# Binding along a strand edge of a bacterial phosphatase

A phenylalanine sits midway along an exposed β-strand of our target, bacterial D,D-heptose 1,7-bisphosphate phosphatase, and we follow a 63-residue minibinder modelled against that strand. Nothing here has been measured: the structures and all effects on binding are computed predictions.

Our target: MRKAVFIDKDGTLIPNVPYNADPAQITLTPGAAEALQLLYAHGYALVVISNQAGIAHGYFGDKDMQRVIDRITGLLRWNDIRLDGFFYCPHHPDGSVKQYAIDCSCRKPKPGMLLKAAGILGIDLDQSWMIGDILHDVEAGNRAGCRTVLLDNGNETEWLINRYRRPLFIAEGLVEAAQLIIKN

Our starting binder: MYRYKISVLERDGSGFVLIEDSPTSDKVAVAKDVAARMGAFVVDVLSDDTVATDDFTIVVEEI

Predicted starting complex, target first:
């Protein structure tokens, strides 16, 4: 079975632009290419795990998501990084598009996308990590049985800690997060 | 070498993309593998009414 790093998209892999579906506005967060190169060189599969509630709110659809995914994989390819998987959840219980306004099993902080990726890609979750910039990412990772790194970039505003919302490490950025992962 | 991009859309609207690199440079071997993956998906959909996949595509690129 493979070890992996699961990584959040908005505010982590790319800057947070709320509900953005325009590929031209997508760039890698400073340090992301270096961090992912380091993880890839140490044998980690790389998997994006993304809540995309903009679909539930009717701001964009699955074809827009395909263009966003193509842009991100292209940026990573330019840096000699292969993304092994990209998983997204279109749901939000308060969404305006009725078919996506559901309480699903995949939306973070639930672990459904990580569990699905592990099944499909043959990932050993207890040798794997989740990186994100909010405690919902930490909770999804912990509930899946991963270790977790929180990026302290100012995006988390609800510091309610319980057994599932406690990160193993807090890092200032992706390079530090990658360094912590390969040491541990 | 060939890179497979496998895109899946589930009935509930969730989706994922997998990226795999082929261990071979033989175009005929790659074509057979693509056909086998497509055939297996069709068999699954026709034989298992619990399969929730709406769309399954494979794109192959020489790298």
């Amino acid at each position: 079975m493979r070890k992996a790093v699961f990584i959040d998209k908005d505010g982590t892999l790319i800057p947070n632009v709320p509900y953005n579906a325009d590929p031209a506005q997508i760039t890698l967060t400073p340090g992301a290419a270096e961090a992912l190169q380091l993880l890839y060189a140490h044998g980690y599969a790389l998997v994006v795990i993304s809540n995309q509630a903009g679909i539930a709110h009717g701001y964009f659809g699955d074809k827009d998501m395909q263009r966003v995914i193509d842009r991100i994989t292209g940026l990573l390819r330019w840096n000699d990084i292969r993304l092994d998987g990209f998983f997204y959840c279109p749901h939000h219980p308060d969404g305006s598009v009725k078919q996506y306004a559901i309480d699903c099993s995949c939306r973070k902080p639930k672990p459904g996308m990580l569990l699905k990726a592990a099944g499909i890609l043959g990932i050993d979750l207890d040798q794997s990590w989740m990186i994100g910039d909010i405690l919902h990412d930490v909770e999804a990772g912990n509930r899946a049985g991963c270790r977790t790194v929180l990026l302290d970039n100012g995006n988390e505003t609800e510091w309610l800690i319980n057994r599932y919302r406690r990160p193993l490490f807090i890092a200032e950025g992706l390079v530090e997060a990658a360094q912590l992962i390969i040491k541990n | 070498m060939y890179r497979y991009k496998i895109s899946v859309l589930e009935r509930d609207g969730s989706g994922f993309v997998l990226i795999e690199d082929s261990p071979t440079s033989d175009k005929v071997a790659v074509a057979k593998d693509v056909a086998a993956r497509m055939g297996a998906f069709v068999v699954d959909v026709l034989s298992d009414d619990t399969v929730a996949t709406d769309d399954f595509t494979i794109v192959v690129e020489e790298i």

That phenylalanine is target Phe87. The binder's second strand runs alongside it, with Gly15, Val17 and Ile19 making backbone hydrogen bonds to target Tyr88, Phe86 and Asp84, respectively. Each trial mutates the best design so far, which we call the template, and only a higher-ranking design replaces it.

## The binder's first and second strands

We begin with p.Gly13Val. At the start of the binder's second strand, the glycine only grazes target Tyr88, Pro90 and Tyr100. The result is a predicted gain, and valine enters the template. It rests against target Lys116, while binder Arg11 takes over from Asp12 in hydrogen bonding to target His91. The benefit may come from this local rearrangement as much as from the side chain.

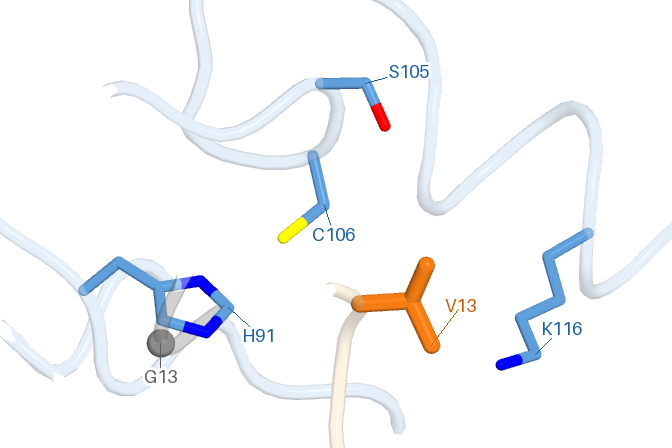
Here is p.Gly13Val near target His91, Cys106 and Lys116, with the old binder overlaid on the new pose, the old residue gray, the new orange and the target blue. Dashes in these pictures mark polar contacts in a single prediction; the text goes by what most predictions agree on, which may be fewer bonds.

Trial 2 is p.Ser7Gln, on the first strand, where serine brushes target Gln66. The ranking is essentially unchanged, so serine stays. Glutamine makes fuller contact with Gln66, but the hydrogen bond from binder Arg11 to target His91 disappears, perhaps offsetting it.

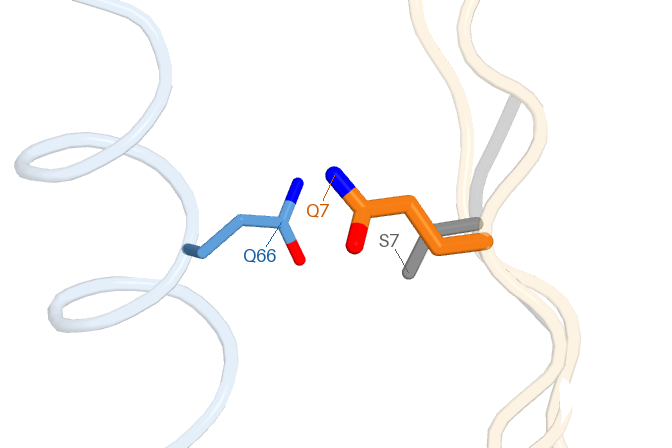
We see p.Ser7Gln beside target Gln66.

Trial 3, p.Leu18Phe, replaces a second-strand leucine nestled against target Phe87, Ile120 and Leu121. The calculation strongly disfavors it. The ring retains Ile120 and Leu121 but loses Phe87, suggesting that this hydrophobic patch is selective about shape.

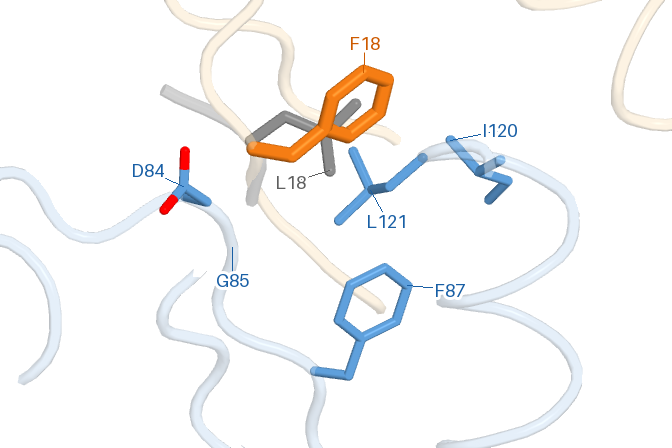
The mutation p.Leu18Phe appears with target Phe87, Ile120 and Leu121.

In trial 4, p.Ser14Ala/p.Phe16Ile, the outgoing serine touches target Cys106 and Met113, and the phenylalanine touches target Phe87, Lys116 and Ile120. The pair ranks higher and joins the template. Alanine keeps both neighbors; isoleucine gives up Ile120, and binder Glu10 loses its salt bridge to target Lys116. Isoleucine's preference for β-strands might help, but the contacts offer no clear explanation, and neither mutation is isolated.

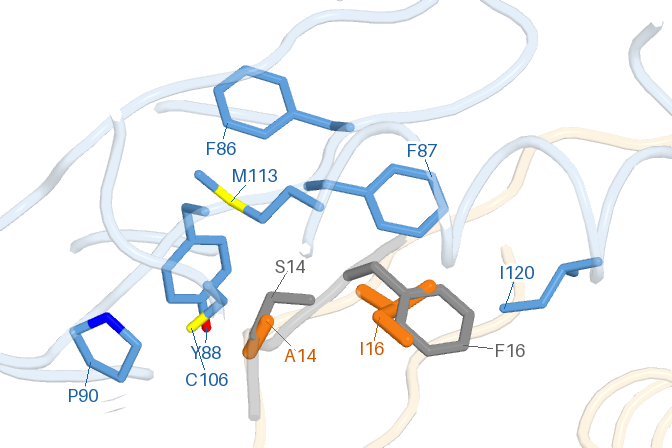
Target Phe87, Cys106, Met113 and Ile120 surround p.Ser14Ala/p.Phe16Ile.

## The hairpin loop and the adjoining strand

Trial 5 combines p.Arg11Met/p.Val17Phe/p.Asp21Gln. The loop arginine lies against target Gln99, the valine meets target Ile69, and the aspartate forms a salt bridge with target Arg82. We get a large predicted loss. Methionine preserves the Gln99 contact and phenylalanine adds target Gln66 and Tyr88, but glutamine loses the bridge. Either the missing charge or crowding by the ring could be responsible.

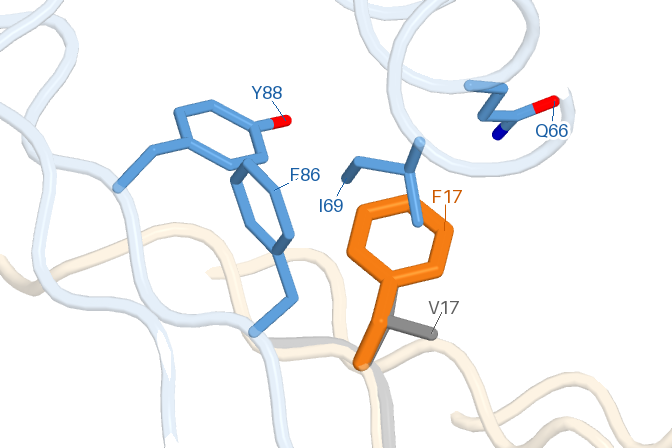
This view shows p.Val17Phe among target Gln66, Ile69, Phe86 and Tyr88.

Trial 6 is the reversal p.Val13Gly; in this template, the valine only skims target Pro90 and His91. The design ranks far lower. Glycine makes glancing contacts, and although the binder's Glu10 bridge returns, its Lys5 and Ala14 let go of target Gln66 and Cys106. Extra backbone flexibility may be costly in this particular sequence.

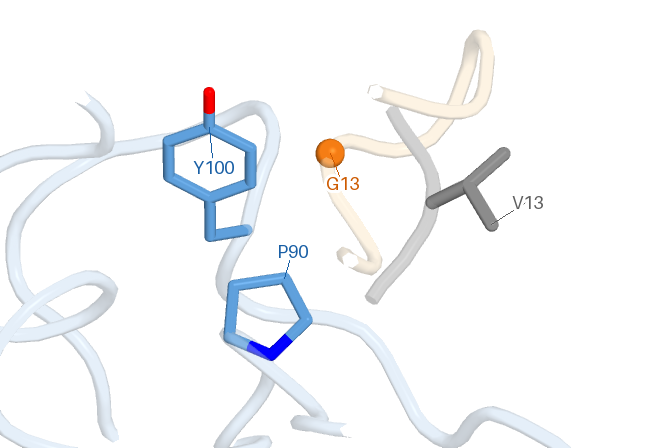
With the old binder overlaid, p.Val13Gly appears near target Pro90 and Tyr100.

Trial 7 brings p.Arg11Lys/p.Val13Arg/p.Arg37Met. Binder Arg11 contacts target Gln99, Val13 skims target Pro90 and His91, and Arg37, on the binder's helix, leans on target Ile120 and hydrogen bonds to its backbone. This is a much poorer predicted binder. The new lysine and arginine make only faint contacts, while binder Met37 and Met38 both sit clear of Ile120. Losing the helix's hold is a plausible cause, since methionine's side chain cannot donate that hydrogen bond.

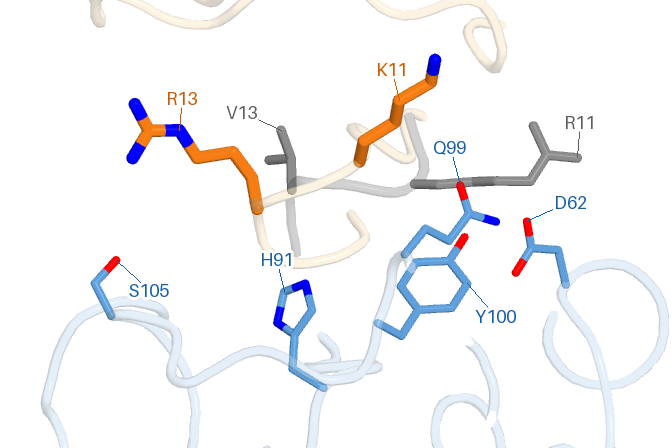
The mutations p.Arg11Lys/p.Val13Arg are drawn with target His91, Gln99, Tyr100 and Ser105.

Trial 8 is p.Ala14Ser/p.Ile16Phe/p.Leu46Val. The alanine touches target Cys106 and Met113, the isoleucine touches target Phe87 and Lys116, and the third-strand leucine has no lasting target partner. The combination is predicted to impair binding. Yet serine hydrogen bonds to Lys116, phenylalanine regains target Ile120, and the binder's Glu10 bridge returns. Those contacts do not explain the loss; an effect of Val46 within the binder remains possible.

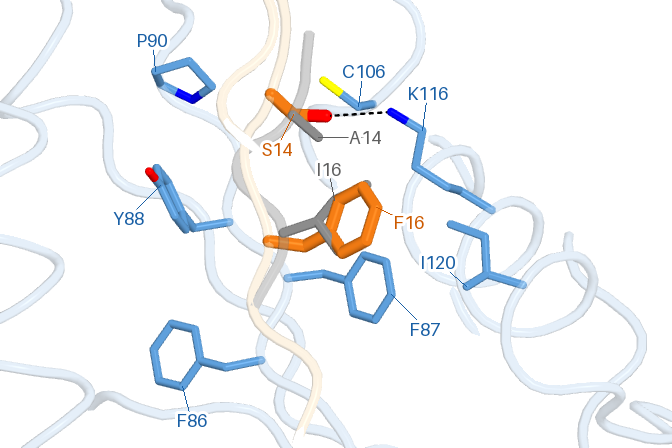
Here p.Ala14Ser/p.Ile16Phe faces target Phe87, Cys106, Lys116 and Ile120.

In trial 9, p.Ala14Trp/p.Gly15Met/p.Glu20Asn, we replace the alanine beside target Cys106 and Met113, the glycine paired with target Tyr88, and a glutamate grazing target Arg82 and Leu121. The predicted loss is large. Tryptophan reaches target Cys106 and Lys116, methionine keeps the backbone pairing and meets target Asp62, Tyr88 and Tyr100, and asparagine finds no partner. Binder Leu18 loses target Leu121, so the added bulk may disturb how the strand sits.

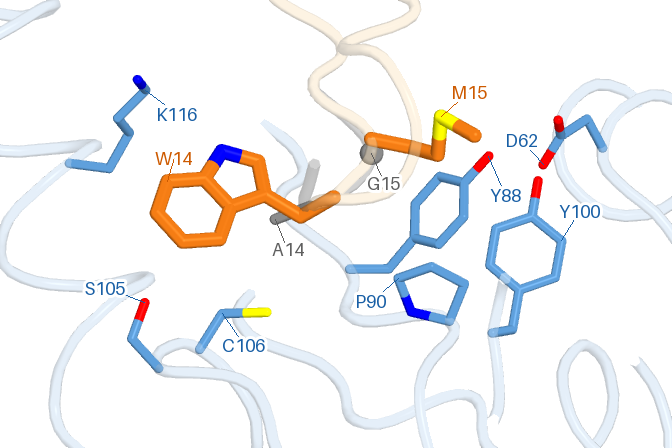
Target Asp62, Tyr88, Tyr100, Cys106 and Lys116 frame p.Ala14Trp/p.Gly15Met.

## Across the binder's sheet

Trial 10, p.Ile19Thr, changes a side chain lying against target Thr73, Arg82 and Leu83. It is disfavored by the calculation. Threonine keeps the strand pairing and hydrogen bonds to the Leu83 backbone, but loses Thr73, while binder Leu18 slips off target Leu121. The polar bond apparently fails to repay the lost nonpolar contact.

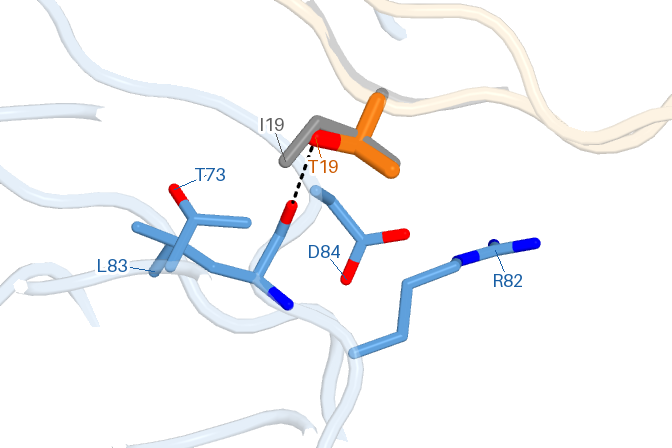
We see p.Ile19Thr with target Thr73, Arg82, Leu83 and Asp84.

Trial 11, p.Ser7Thr, revisits the serine that brushes target Gln66. Predicted binding holds level, and the template stays. Threonine touches Gln66 just as lightly, so its extra methyl seems to add little.

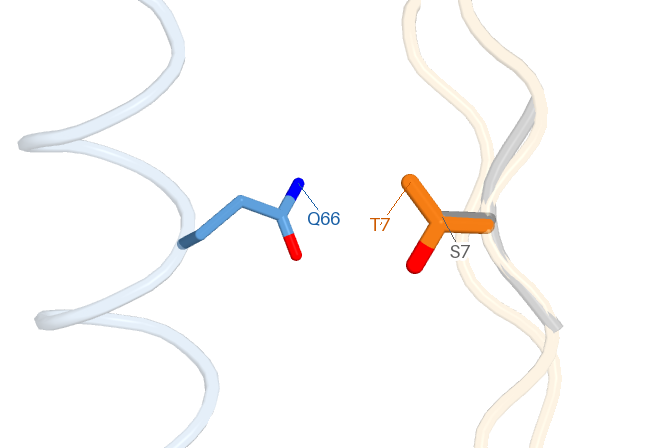
Target Gln66 is shown next to p.Ser7Thr.

Trial 12 is p.Ser7Thr/p.Val13Gly/p.Phe56Ala. The serine grazes target Gln66, the valine grazes target Pro90 and His91, and the fifth-strand phenylalanine makes no persistent target contact. Together they are predicted to improve binding, and all three enter the template.

The new residues scarcely engage the target, but binder Leu9 meets target Asp62, binder Glu10 bridges to target Lys116, and the binder's Asp12 backbone bonds to target His91. These contacts also appear in trial 6, so they cannot alone explain the gain; this time, however, binder Lys5 keeps its bond to Gln66. Ala56, perhaps with Thr7, may change how the fold accommodates glycine.

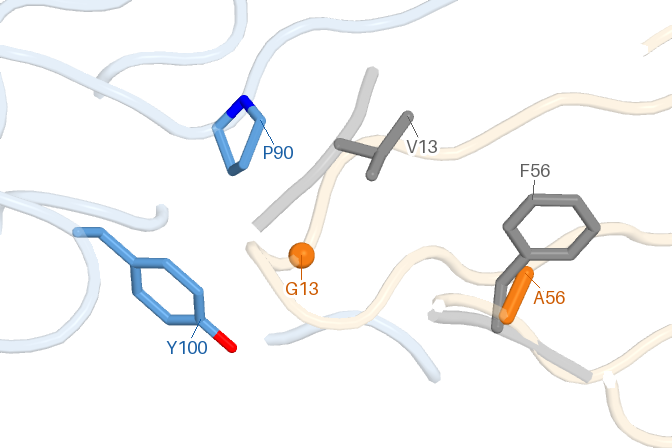
The old binder is overlaid to show p.Val13Gly/p.Phe56Ala, with target Pro90 and Tyr100.

Trial 13, p.Val17Ile, enlarges the residue that touches target Ile69 and pairs with target Phe86. It ranks about the same, and valine stays. Both interactions persist, suggesting room for a slightly larger β-branched side chain but no reward for it.

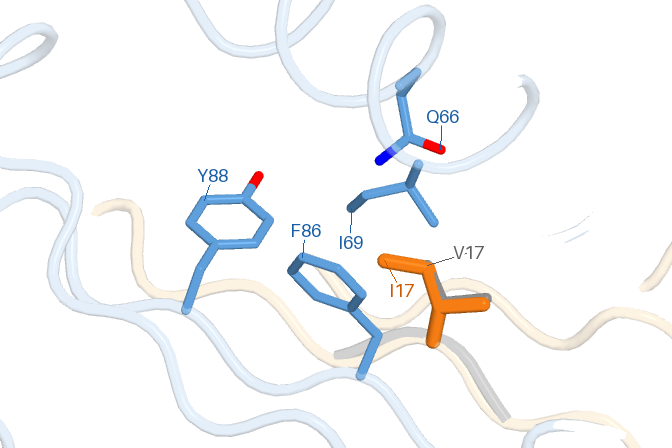
Here p.Val17Ile sits among target Gln66, Ile69, Phe86 and Tyr88.

## The paired strand and its flanks

Trial 14 makes p.Glu10Ala/p.Ala14Gly/p.Leu18Met. The glutamate bridges to target Lys116, the alanine skims target Tyr88 and Pro90, and the leucine covers target Phe87, Ile120 and Leu121. The design ranks far below the template. The bridge vanishes, glycine remains peripheral, and methionine misses Phe87. That echoes trial 3, although lost charge and a looser backbone may also contribute.

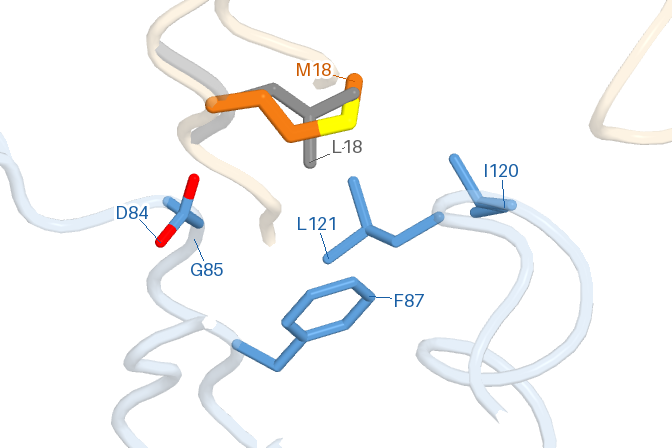
This view shows p.Leu18Met against target Phe87, Ile120 and Leu121.

Trial 15, p.Gly13Phe/p.Ala14Val, replaces small residues that lightly touch target Tyr88 and Pro90, with the glycine also near target Tyr100. The outcome is a predicted loss. Valine contacts target Tyr88, Cys106 and Met113, and the phenylalanine's backbone bonds to target His91. However, binder Asp12 and Leu9 lose His91 and target Asp62, so the larger residues may shift the loop unfavorably.

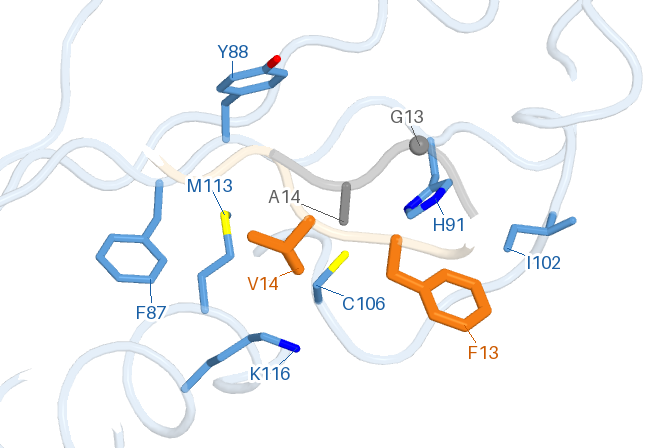
With the old binder overlaid, p.Gly13Phe/p.Ala14Val appears beside target Tyr88, His91, Cys106 and Met113.

Trial 16 is p.Val17Thr/p.Leu18Lys/p.Ile19Glu. On the target, the valine meets Ile69, the leucine meets Phe87, Ile120 and Leu121, and the isoleucine meets Thr73 and Arg82. The calculation heavily disfavors this design. It yields no reliable bound arrangement, so we cannot read new contacts. Presumably, burying polar and charged groups on this largely nonpolar surface costs too much.

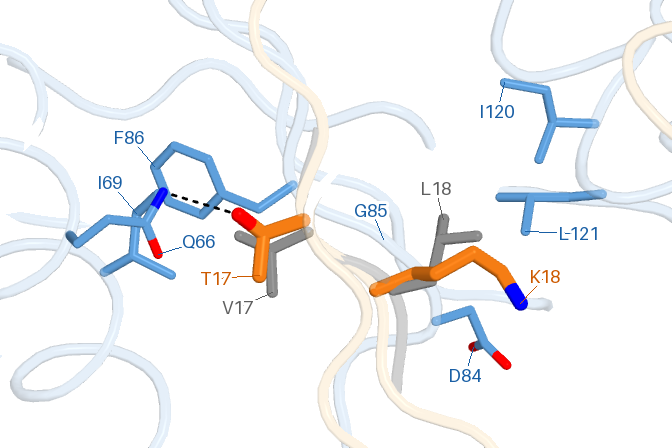
The mutations p.Val17Thr/p.Leu18Lys are drawn with target Ile69, Phe86, Ile120 and Leu121.

In trial 17, p.Ala14Ser/p.Ile16Phe/p.Asp55Asn, the alanine grazes target Tyr88 and Pro90, the isoleucine rests on target Phe87 and Lys116, and the loop aspartate has no stable target contact. The ranking hardly moves, and we keep the template. Serine settles against Pro90 and phenylalanine adds target Ile120, while binder Lys5 loses its bond to target Gln66. Taken with trials 4 and 8, this suggests that preferences at binder positions 14 and 16 depend on the surrounding sequence.

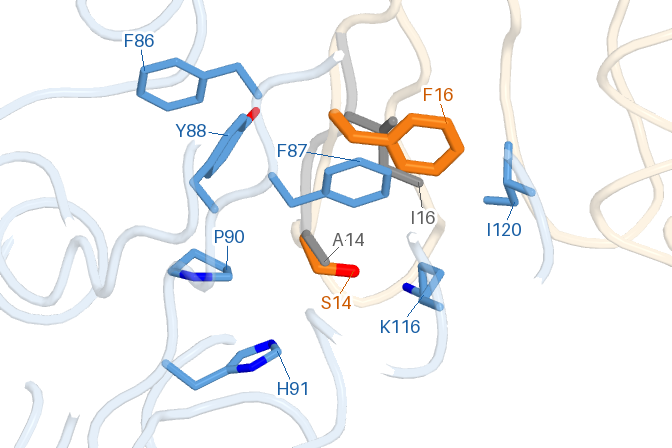
Target Phe87, Pro90, Lys116 and Ile120 accompany p.Ala14Ser/p.Ile16Phe.

Trial 18, p.Ile19Ser/p.Asp21Trp, replaces the isoleucine against target Thr73 and Arg82 and the aspartate bridged to Arg82. We obtain a poorer predicted binder. Serine retains only the backbone pairing with target Asp84, and tryptophan finds no lasting partner. Lost packing and lost charge pairing probably share the cost.

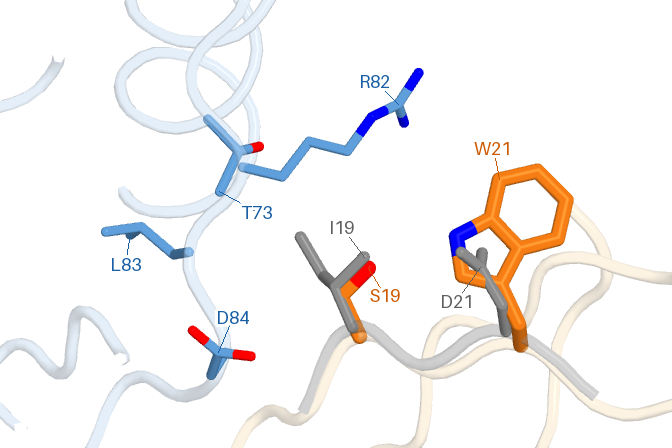
We see p.Ile19Ser/p.Asp21Trp near target Thr73, Arg82 and Asp84.

## The whole interface

The best design overall is the template from trial 12. It ranks far higher than the start and differs from it by p.Ser7Thr/p.Ser14Ala/p.Phe16Ile/p.Phe56Ala, with position 13 back at glycine.

Its sequence: MYRYKITVLERDGAGIVLIEDSPTSDKVAVAKDVAARMGAFVVDVLSDDTVATDDATIVVEEI

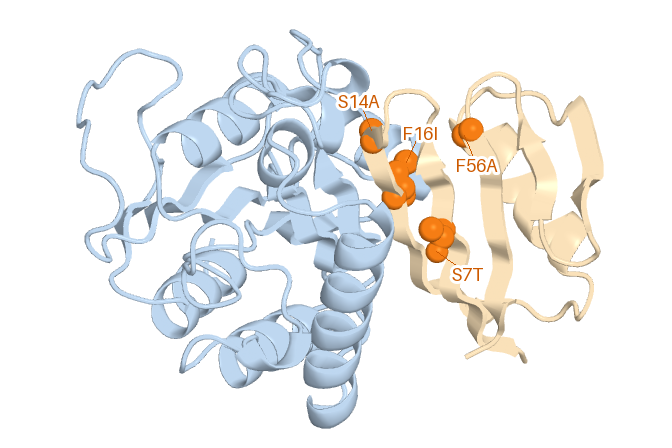
The final complex shows the target in pale blue and the binder in pale orange, with side chains that differ from the start as orange spheres.

So what does this target want? The predictions favor a binder strand whose positions 15, 17 and 19 pair with target Tyr88, Phe86 and Asp84, carrying moderately sized hydrophobic side chains. That means valine or isoleucine at 17 against target Ile69, leucine at 18 across target Phe87, Ile120 and Leu121, and isoleucine at 19 against target Thr73 and Arg82. Binder position 16 covers Phe87 with isoleucine or, in some backgrounds, phenylalanine.

Around that core, the favored design matches charges: binder Lys5, Glu10 and Asp21 face target Asp70, Lys116 and Arg82, although the Glu10 bridge is not always needed. Binder Asp12 holds target His91, and the binder's helix reaches target Ile120 through Arg37 and Met38.

The predictions favor small residues at binder positions 14 and 15, while the choice of glycine or valine at 13 depends on context. They disfavor phenylalanine at 18 and polar replacements in the hydrophobic stretch. Judging from combined mutations only, they also argue against bulk at 14, 15 or 17, and against removing the binder's Asp21 or Arg37.